# Designing a minibinder for a rhodanese-like protein

The target is a rhodanese-like domain-containing protein from Bacteroidota.

Target sequence: MKTLLKFTATIFFTFLAFSSIYAQNIAQISPVRAKLMARNGALMIDVREVDEVKALAYDVDGIVNIPLSEFKNRLNEIPHDKTIIVACRSGNRSNQAAKILSKNGYSDISNMEGGMMAWQAKKLEVISAGVSSKKACCSDPNSKNCKPDGTCKKPSKRKRNKKNK

Starting binder: DPRVVMAFIEAAEAIAEYEEMRRRAKSPEAREELKQRLIPVLDGYADQIEPILEEMAEEVRRRGGGEEGLREIEEIWNMFIKMAMPVRQ

Predicted structure:
């Protein structure tokens, strides 16, 4: 045990030295890993423009939208003591946002590779614009809660993609 | 799969070692440096586990397995993430 701990500590120091050479603390992660990290306390930030998010949103509790165009000016909204996951449509804009975070003292940053495109390819949950709660109306076509235009009688709720749950 | 089990054990040992070193650290800056060193280590174990779990999920799909088998694999993945996330605070 003591010998293993000493070897582990030595490897730990050596690994961190190599990490300083190779990376700026930005991990590239899959959509499934991002979903589970967000479930377990990470802050997921969608850096797409507001209109993109209104049309199709990640169904992630606690997700925040800070468009890349405003990102540098809104860093004060982003806590330094959380794991940060950035996401966009394809992974490009979020990678740029991750670099901004790295240059501004954020220590635990992940970029979700492939963005919304990869998220949908994995059939993970999304919220689509202009539809009521799918569970209340769309999953039961005989529901009396559905209006003729396909929305719920209550104020509209975003549609959920149930296949990935 | 013994590879997933070994990665869990090694990650848990790394966390335990980190907690011991963090307790002995003299300053908040030293604790932050230890955390920054741990994060890539835990990401490394996640990178080992994820492709194995994806292979298991693909096998479930090939056998015509239902959503139950896929959900069980996701819960294994969630167990690892849940173990690793608190130290990243």
């Amino acid at each position: 045990m003591k010998t293993l701990l000493k070897f582990t500590a030595t490897i730990f120091f050596t690994f961190l030295a190599f990490s300083s050479i190779y990376a700026q603390n930005i991990a590239q992660i899959s959509p499934v890993r991002a979903k589970l990290m967000a479930r377990n306390g990470a802050l997921m930030i969608d850096v797409r423009e507001v209109d993109e998010v209104k049309a199709l949103a990640y169904d992630v509790d606690g997700i925040v939208n800070i468009p890349l165009s405003e990102f540098k000016n809104r860093l004060n909204e982003i806590p330094h003591d959380k794991t940060i996951i950035v996401a966009c449509r394809s992974g490009n804009r979020s990678n740029q946002a991750a670099k901004i975070l790295s240059k501004n003292g954020y220590s635990d940053i992940s970029n979700m590779e492939g963005g919304m495109m990869a998220w949908q390819a994995k059939k993970l949950e999304v919220i689509s614009a202009g539809v009521s709660s799918k569970k209340a109306c769309c999953s039961d076509p005989n529901s009396k809660n559905c209006k003729p235009d396909g929305t719920c009688k209550k104020p509209s709720k975003r549609k959920r993609n149930k296949k990935n749950k | 799969d013994p590879r997933v089990v070994m990665a869990f054990i090694e990650a848990a040992e790394a966390i335990a070692e980190y907690e011991e070193m963090r307790r002995r650290a003299k300053s908040p800056e030293a604790r932050e440096e230890l955390k920054q060193r741990l994060i890539p280590v835990l990401d490394g174990y996640a990178d080992q586990i994820e492709p194995i779990l994806e292979e298991m999920a693909e096998e479930v799909r090939r056998r015509g397995g239902g959503e139950e088998g896929l959900r069980e694999i996701e819960e294994i993945w969630n167990m690892f993430i849940k173990m690793a996330m608190p130290v990243r605070q």

All structures and binding outcomes here come from computation, and none has been measured.

## E74Y

Can tyrosine stand in for the binder's Glu74?

E74Y is predicted to impair binding severely. Glu74, in the third helix, forms salt bridges with target Lys35 and Arg39 and rests against Leu36. The variant has no reliable placement on the target, probably because neutral tyrosine cannot maintain the charge pairing.

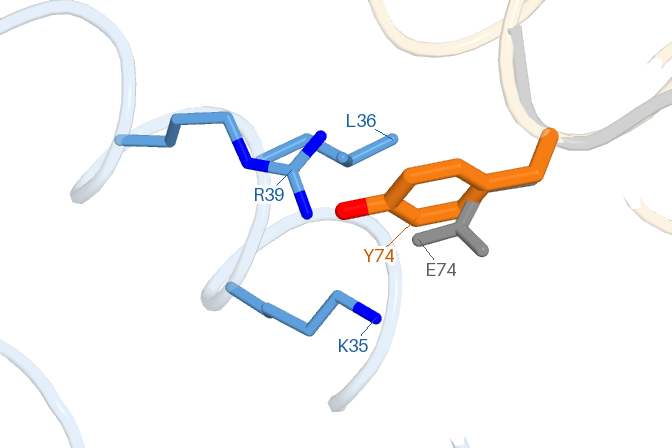
E74Y overlaid on the parent complex near target Lys35, Leu36 and Arg39, with the old side chain gray, the new one orange and target residues blue. Dashes in these pictures mark polar contacts in a single prediction; the text follows the consensus of the predictions, so the two can differ.

## P40D

What happens when the binder's Pro40 becomes aspartate?

Predicted binding is greatly reduced, and the modelled complex becomes uncertain. Pro40, in the second helix, has no consistent contact with the target, so the contacts do not explain this result.

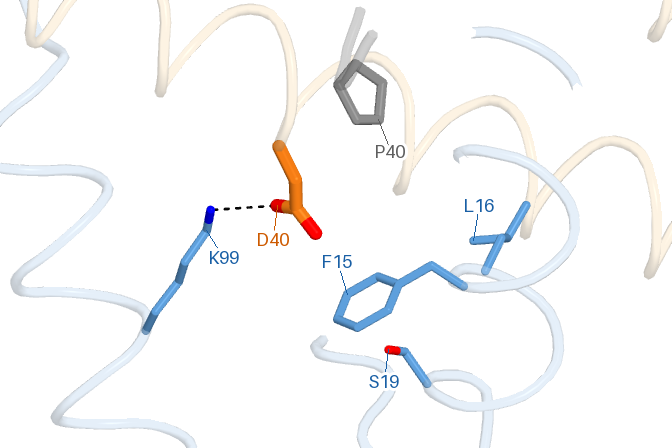
P40D with target Phe15, Leu16, Ser19 and Lys99.

## R88Y

How does tyrosine fare in place of the binder's Arg88?

The variant ranks far worse. Arg88, at the end of the third helix, makes a salt bridge with target Asp108. With tyrosine there is no convincing bound arrangement, which suggests that the positive charge helps anchor this end of the helix.

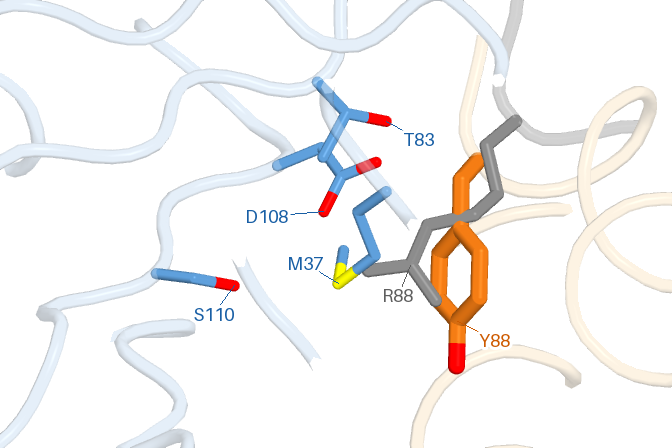
R88Y overlaid on the parent complex near target Met37, Thr83 and Asp108.

## D47P

What does proline do at the binder's Asp47?

D47P is predicted to diminish binding sharply. Asp47 pairs with target Arg33 from the second helix, and the variant cannot be docked with confidence. Proline removes the polar side chain and lacks the backbone NH used in helical hydrogen bonding, so either lost contact or distortion could be responsible.

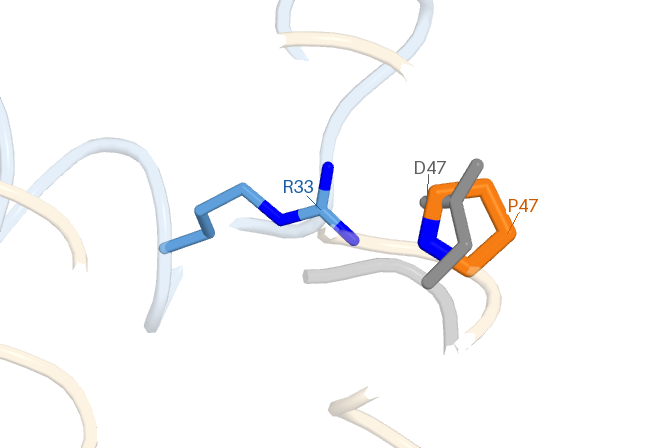
D47P overlaid on the parent complex beside target Arg33.

## W77Y

What if the binder's Trp77 becomes tyrosine?

Predicted binding is improved. In the third helix, Trp77 lies against target Arg33 and Leu36. Tyrosine keeps those contacts, reaches Val32 and hydrogen-bonds to Arg33, while binder Ala46 now also touches Arg33. The smaller ring may let the surfaces settle together more closely. W77Y is carried forward in the parent sequence, the best design so far.

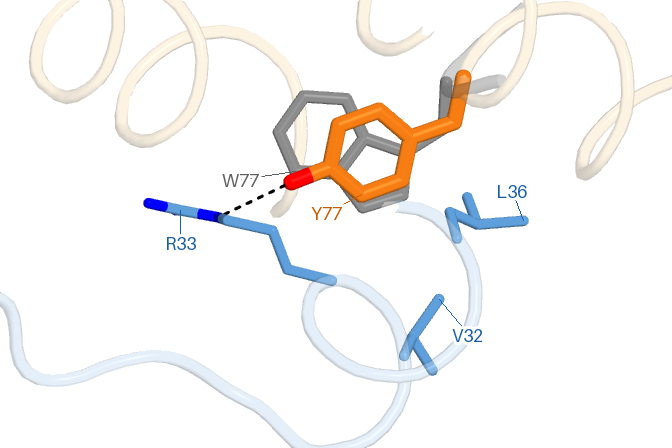
W77Y with target Val32, Arg33 and Leu36.

## A46S/E54D/E75Q/N78I

How do these substitutions across the binder's second and third helices act together?

This variant is a much poorer predicted binder, with no dependable docking. In the parent, Ala46 touches target Arg33, while Glu54 and Glu75 form salt bridges with target Lys122 and Arg39, respectively. Asn78 meets target Leu36 and hydrogen-bonds to Asn40.

Serine adds polarity, aspartate shortens the reach, glutamine removes a charge and isoleucine cannot make a side-chain hydrogen bond. Any of these could contribute.

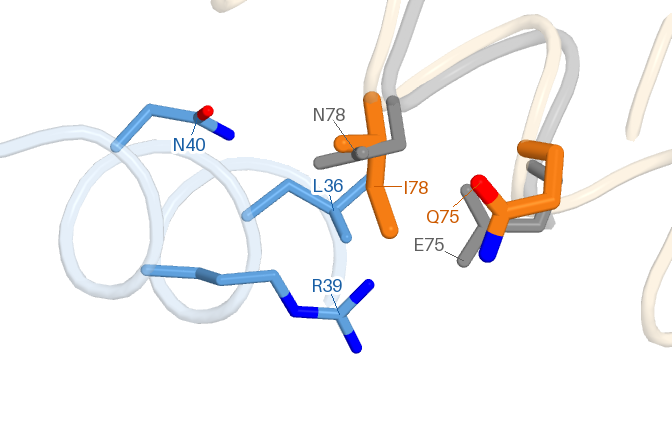
N78I and E75Q overlaid on the parent complex near target Leu36, Arg39 and Asn40.

## M85E

What is the effect of glutamate at the binder's Met85?

M85E is predicted to impair binding heavily. Met85 extends from the third helix to nestle among target Met37, Asn40, Ala42 and Thr83. The variant finds no well-defined position, plausibly because a carboxylate is costly to shield from water on this uncharged patch.

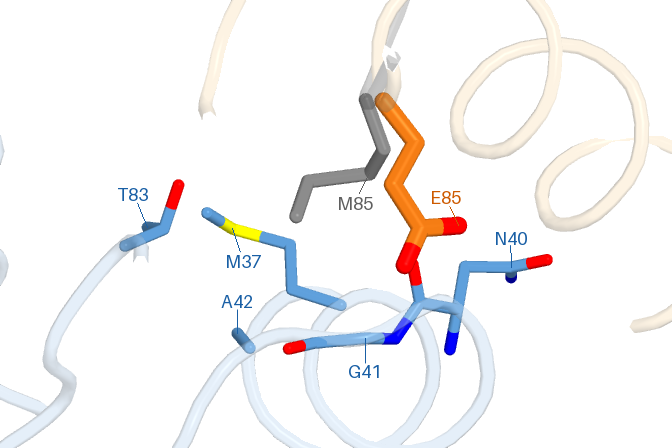
M85E overlaid on the parent complex near target Met37, Asn40, Ala42 and Thr83.

## D47N

What follows when the binder's Asp47 becomes asparagine?

Predicted binding is essentially unchanged. The salt bridge to target Arg33 gives way to a hydrogen bond with the same residue. A neutral polar group appears sufficient, so the earlier proline result probably reflects more than lost charge. The parent sequence keeps Asp47.

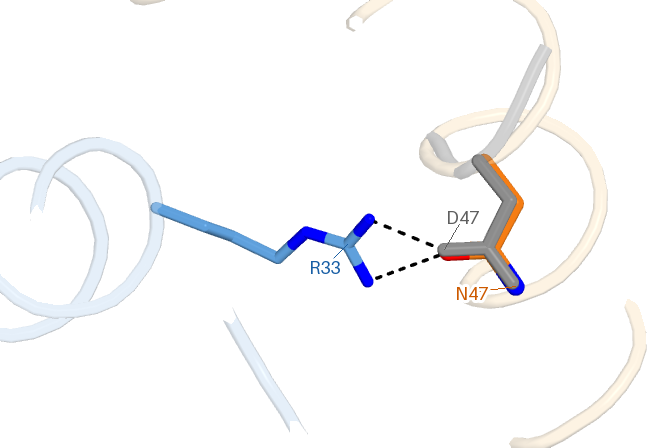
D47N beside target Arg33.

## Q89I

How does isoleucine perform at the binder's last residue, Gln89?

Q89I ranks much worse, and its placement is unresolved. From just beyond the third helix, Gln89 hydrogen-bonds to the backbone of target Gly41 and leans on target Lys82. A branched hydrocarbon may be ill suited to this polar edge.

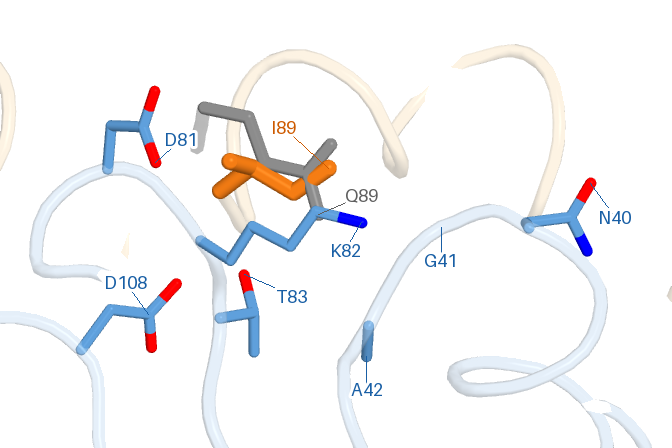
Q89I overlaid on the parent complex near target Gly41, Asp81 and Lys82.

## Y77D

What does aspartate do in place of the binder's Tyr77?

Predicted binding is drastically reduced, leaving no trustworthy complex. Tyr77 covers target Val32, Arg33 and Leu36 and hydrogen-bonds to Arg33. Aspartate could in principle pair with that arginine, but it is probably too short and polar to replace the ring's packing.

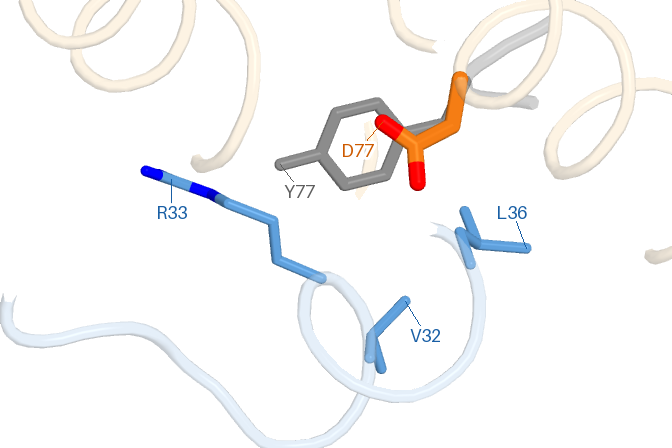
Y77D overlaid on the parent complex near target Val32, Arg33 and Leu36.

## V5A/E32R/Q36R/Y77F

What comes of changing the binder's Val5, Glu32, Gln36 and Tyr77 at once?

The combination is predicted to boost binding. Position 5, in the first helix, has no lasting target contact before or after. In the second helix, Glu32 and Gln36 give up hydrogen bonds to target Ser107. Arg32 finds no regular partner, and Arg36 only grazes target Ile21 and Tyr22.

Phe77 stays against target Arg33 and Leu36, without tyrosine's hydrogen bond or Val32 contact. Binder Ala46 also loses touch with target Arg33, and binder Glu74 loses its bridge to target Arg39.

These mostly lost contacts do not explain the gain, and no single substitution can be credited. All four enter the parent sequence.

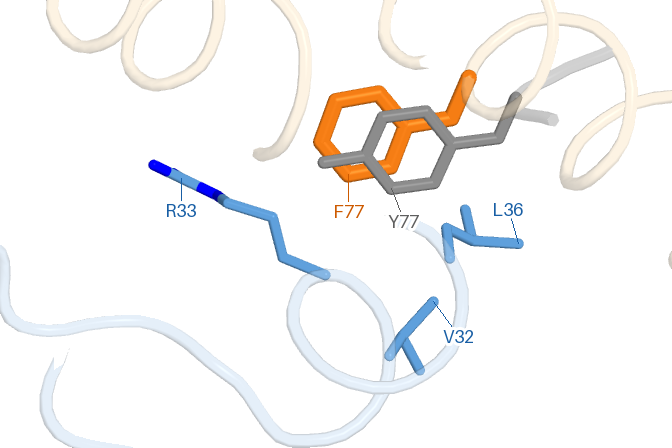
Y77F with target Val32, Arg33 and Leu36.

## A84S

Does a hydroxyl at the binder's Ala84 make a difference?

A84S ranks about level with the parent. Although this third-helix position adjoins Met85, neither alanine nor serine consistently engages the target, which may explain the tolerance. Ala84 stays.

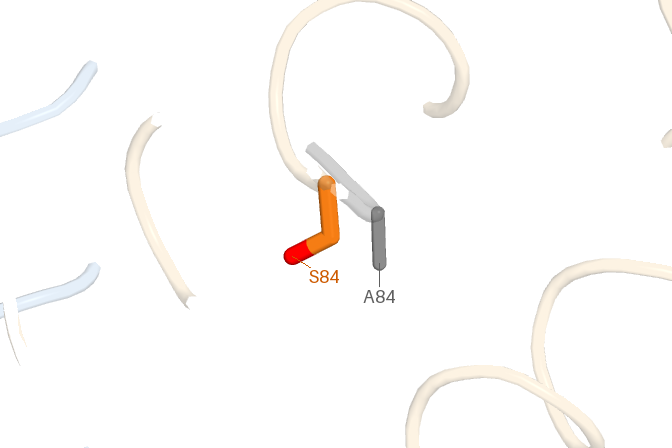
A84S, with no target residue near enough to draw.

## R36E/E50L/F77N/M85R

How does the binder respond to this set of substitutions in its second and third helices?

Together they are predicted to diminish binding greatly, and no clear binding mode emerges. Arg36 only brushes the target, but Glu50 hydrogen-bonds to target Ser30 and forms a salt bridge with Arg33, which leucine cannot do. F77N removes the ring from target Arg33 and Leu36, and M85R brings charge to the patch around target Met37. Their separate effects are unknown.

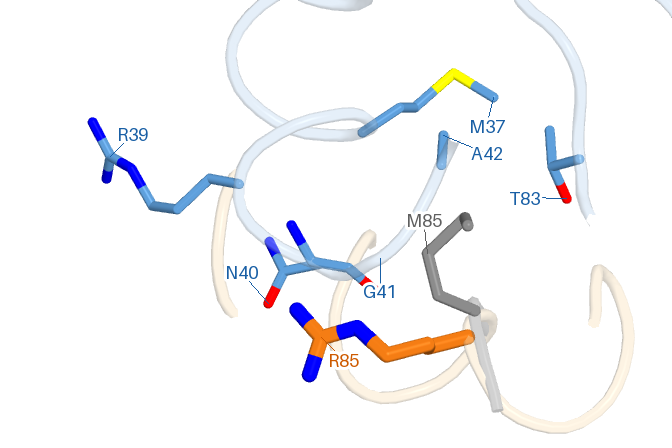
M85R overlaid on the parent complex near target Met37, Asn40, Ala42 and Thr83.

## E19R

What does reversing the charge of the binder's Glu19 do?

Predicted binding is about the same. Neither side chain at this first-helix position holds a target contact. Elsewhere, binder Ala46 and Glu74 regain their respective contacts with target Arg33 and Arg39, suggesting that these can come and go with little effect. The parent keeps Glu19.

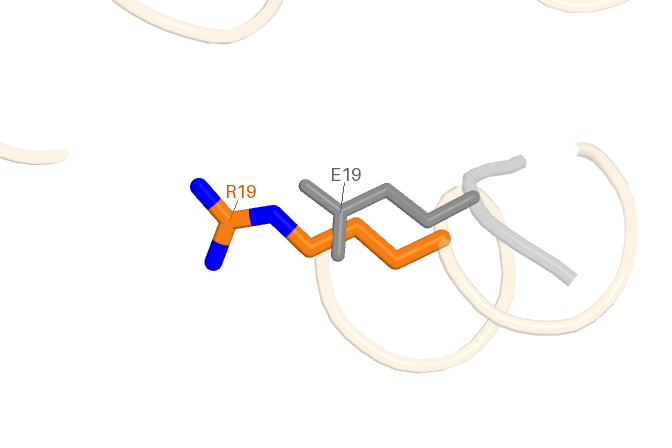
E19R, with no target residue close enough to show.

## R36H/I39W/E75R/M85I

What results from replacing the binder's Arg36, Ile39, Glu75 and Met85 together?

The variant ranks far worse and lacks a credible docked structure. In the parent, Arg36 and Glu75 make only glancing contacts, Ile39 lies against target Asp108, and Met85 sits by target Met37.

Tryptophan may crowd Asp108, the binder's new Arg75 may repel target Arg39, and branched isoleucine may fit less well than flexible methionine. This variant cannot distinguish these possibilities.

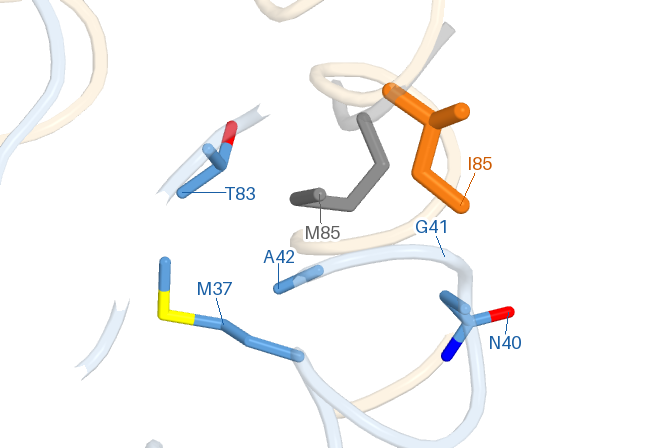
M85I overlaid on the parent complex near target Met37, Asn40, Ala42 and Thr83.

## F77E

Can glutamate take the place of the binder's Phe77?

F77E is a far poorer predicted binder, with an uncertain position on the target. Phe77 lies across target Arg33 and Leu36. Glutamate reaches farther than aspartate yet also fares badly, supporting the inference that this site prefers a broad aromatic surface to a charged partner for Arg33.

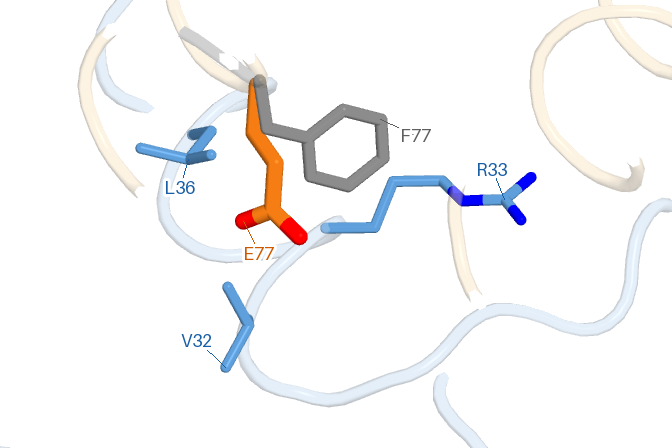
F77E overlaid on the parent complex near target Val32, Arg33 and Leu36.

## The best design and what the target favors

The best design carries V5A/E32R/Q36R/W77F relative to the start. It ranks far better than the starting binder, and its interface is modelled with confidence.

Final binder: DPRVAMAFIEAAEAIAEYEEMRRRAKSPEARRELKRRLIPVLDGYADQIEPILEEMAEEVRRRGGGEEGLREIEEIFNMFIKMAMPVRQ

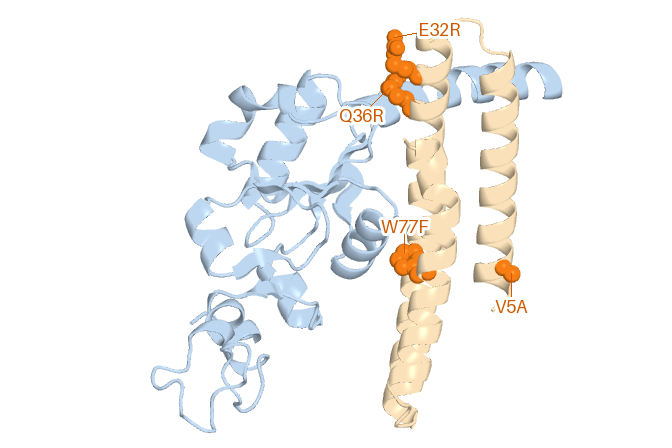
The whole final complex, with the target pale blue, the binder pale orange and side chains that differ from the start as orange spheres.

The predictions favor a binder whose third helix packs along the target helix bearing Arg33, Leu36, Met37 and Asn40. Binder position 77 suits an aromatic ring: tyrosine ranks above tryptophan, and phenylalanine appears in the best design, though its own contribution is not isolated. At position 85 they favor methionine, with isoleucine and arginine tested only in combinations. Binder Asn78 and Ile81 complete this surface, but neither is varied alone.

Around this core, the predictions favor complementary polar groups. Binder Glu74 pairs with target Lys35, binder Arg88 with target Asp108, and binder Gln89 lies against target Lys82. In the second helix, Asp47 and Glu50 engage target Arg33, with asparagine also acceptable at 47, while Ile39 rests on target Asp108.

The substitutions to avoid, on these predictions, are acids at binder positions 77 and 85, tyrosine at 74 or 88, isoleucine at 89, proline at 47 and aspartate at 40. Positions 19 and 84 tolerate the changes tried, but Pro40 shows that a residue without steady target contacts is not always free to change.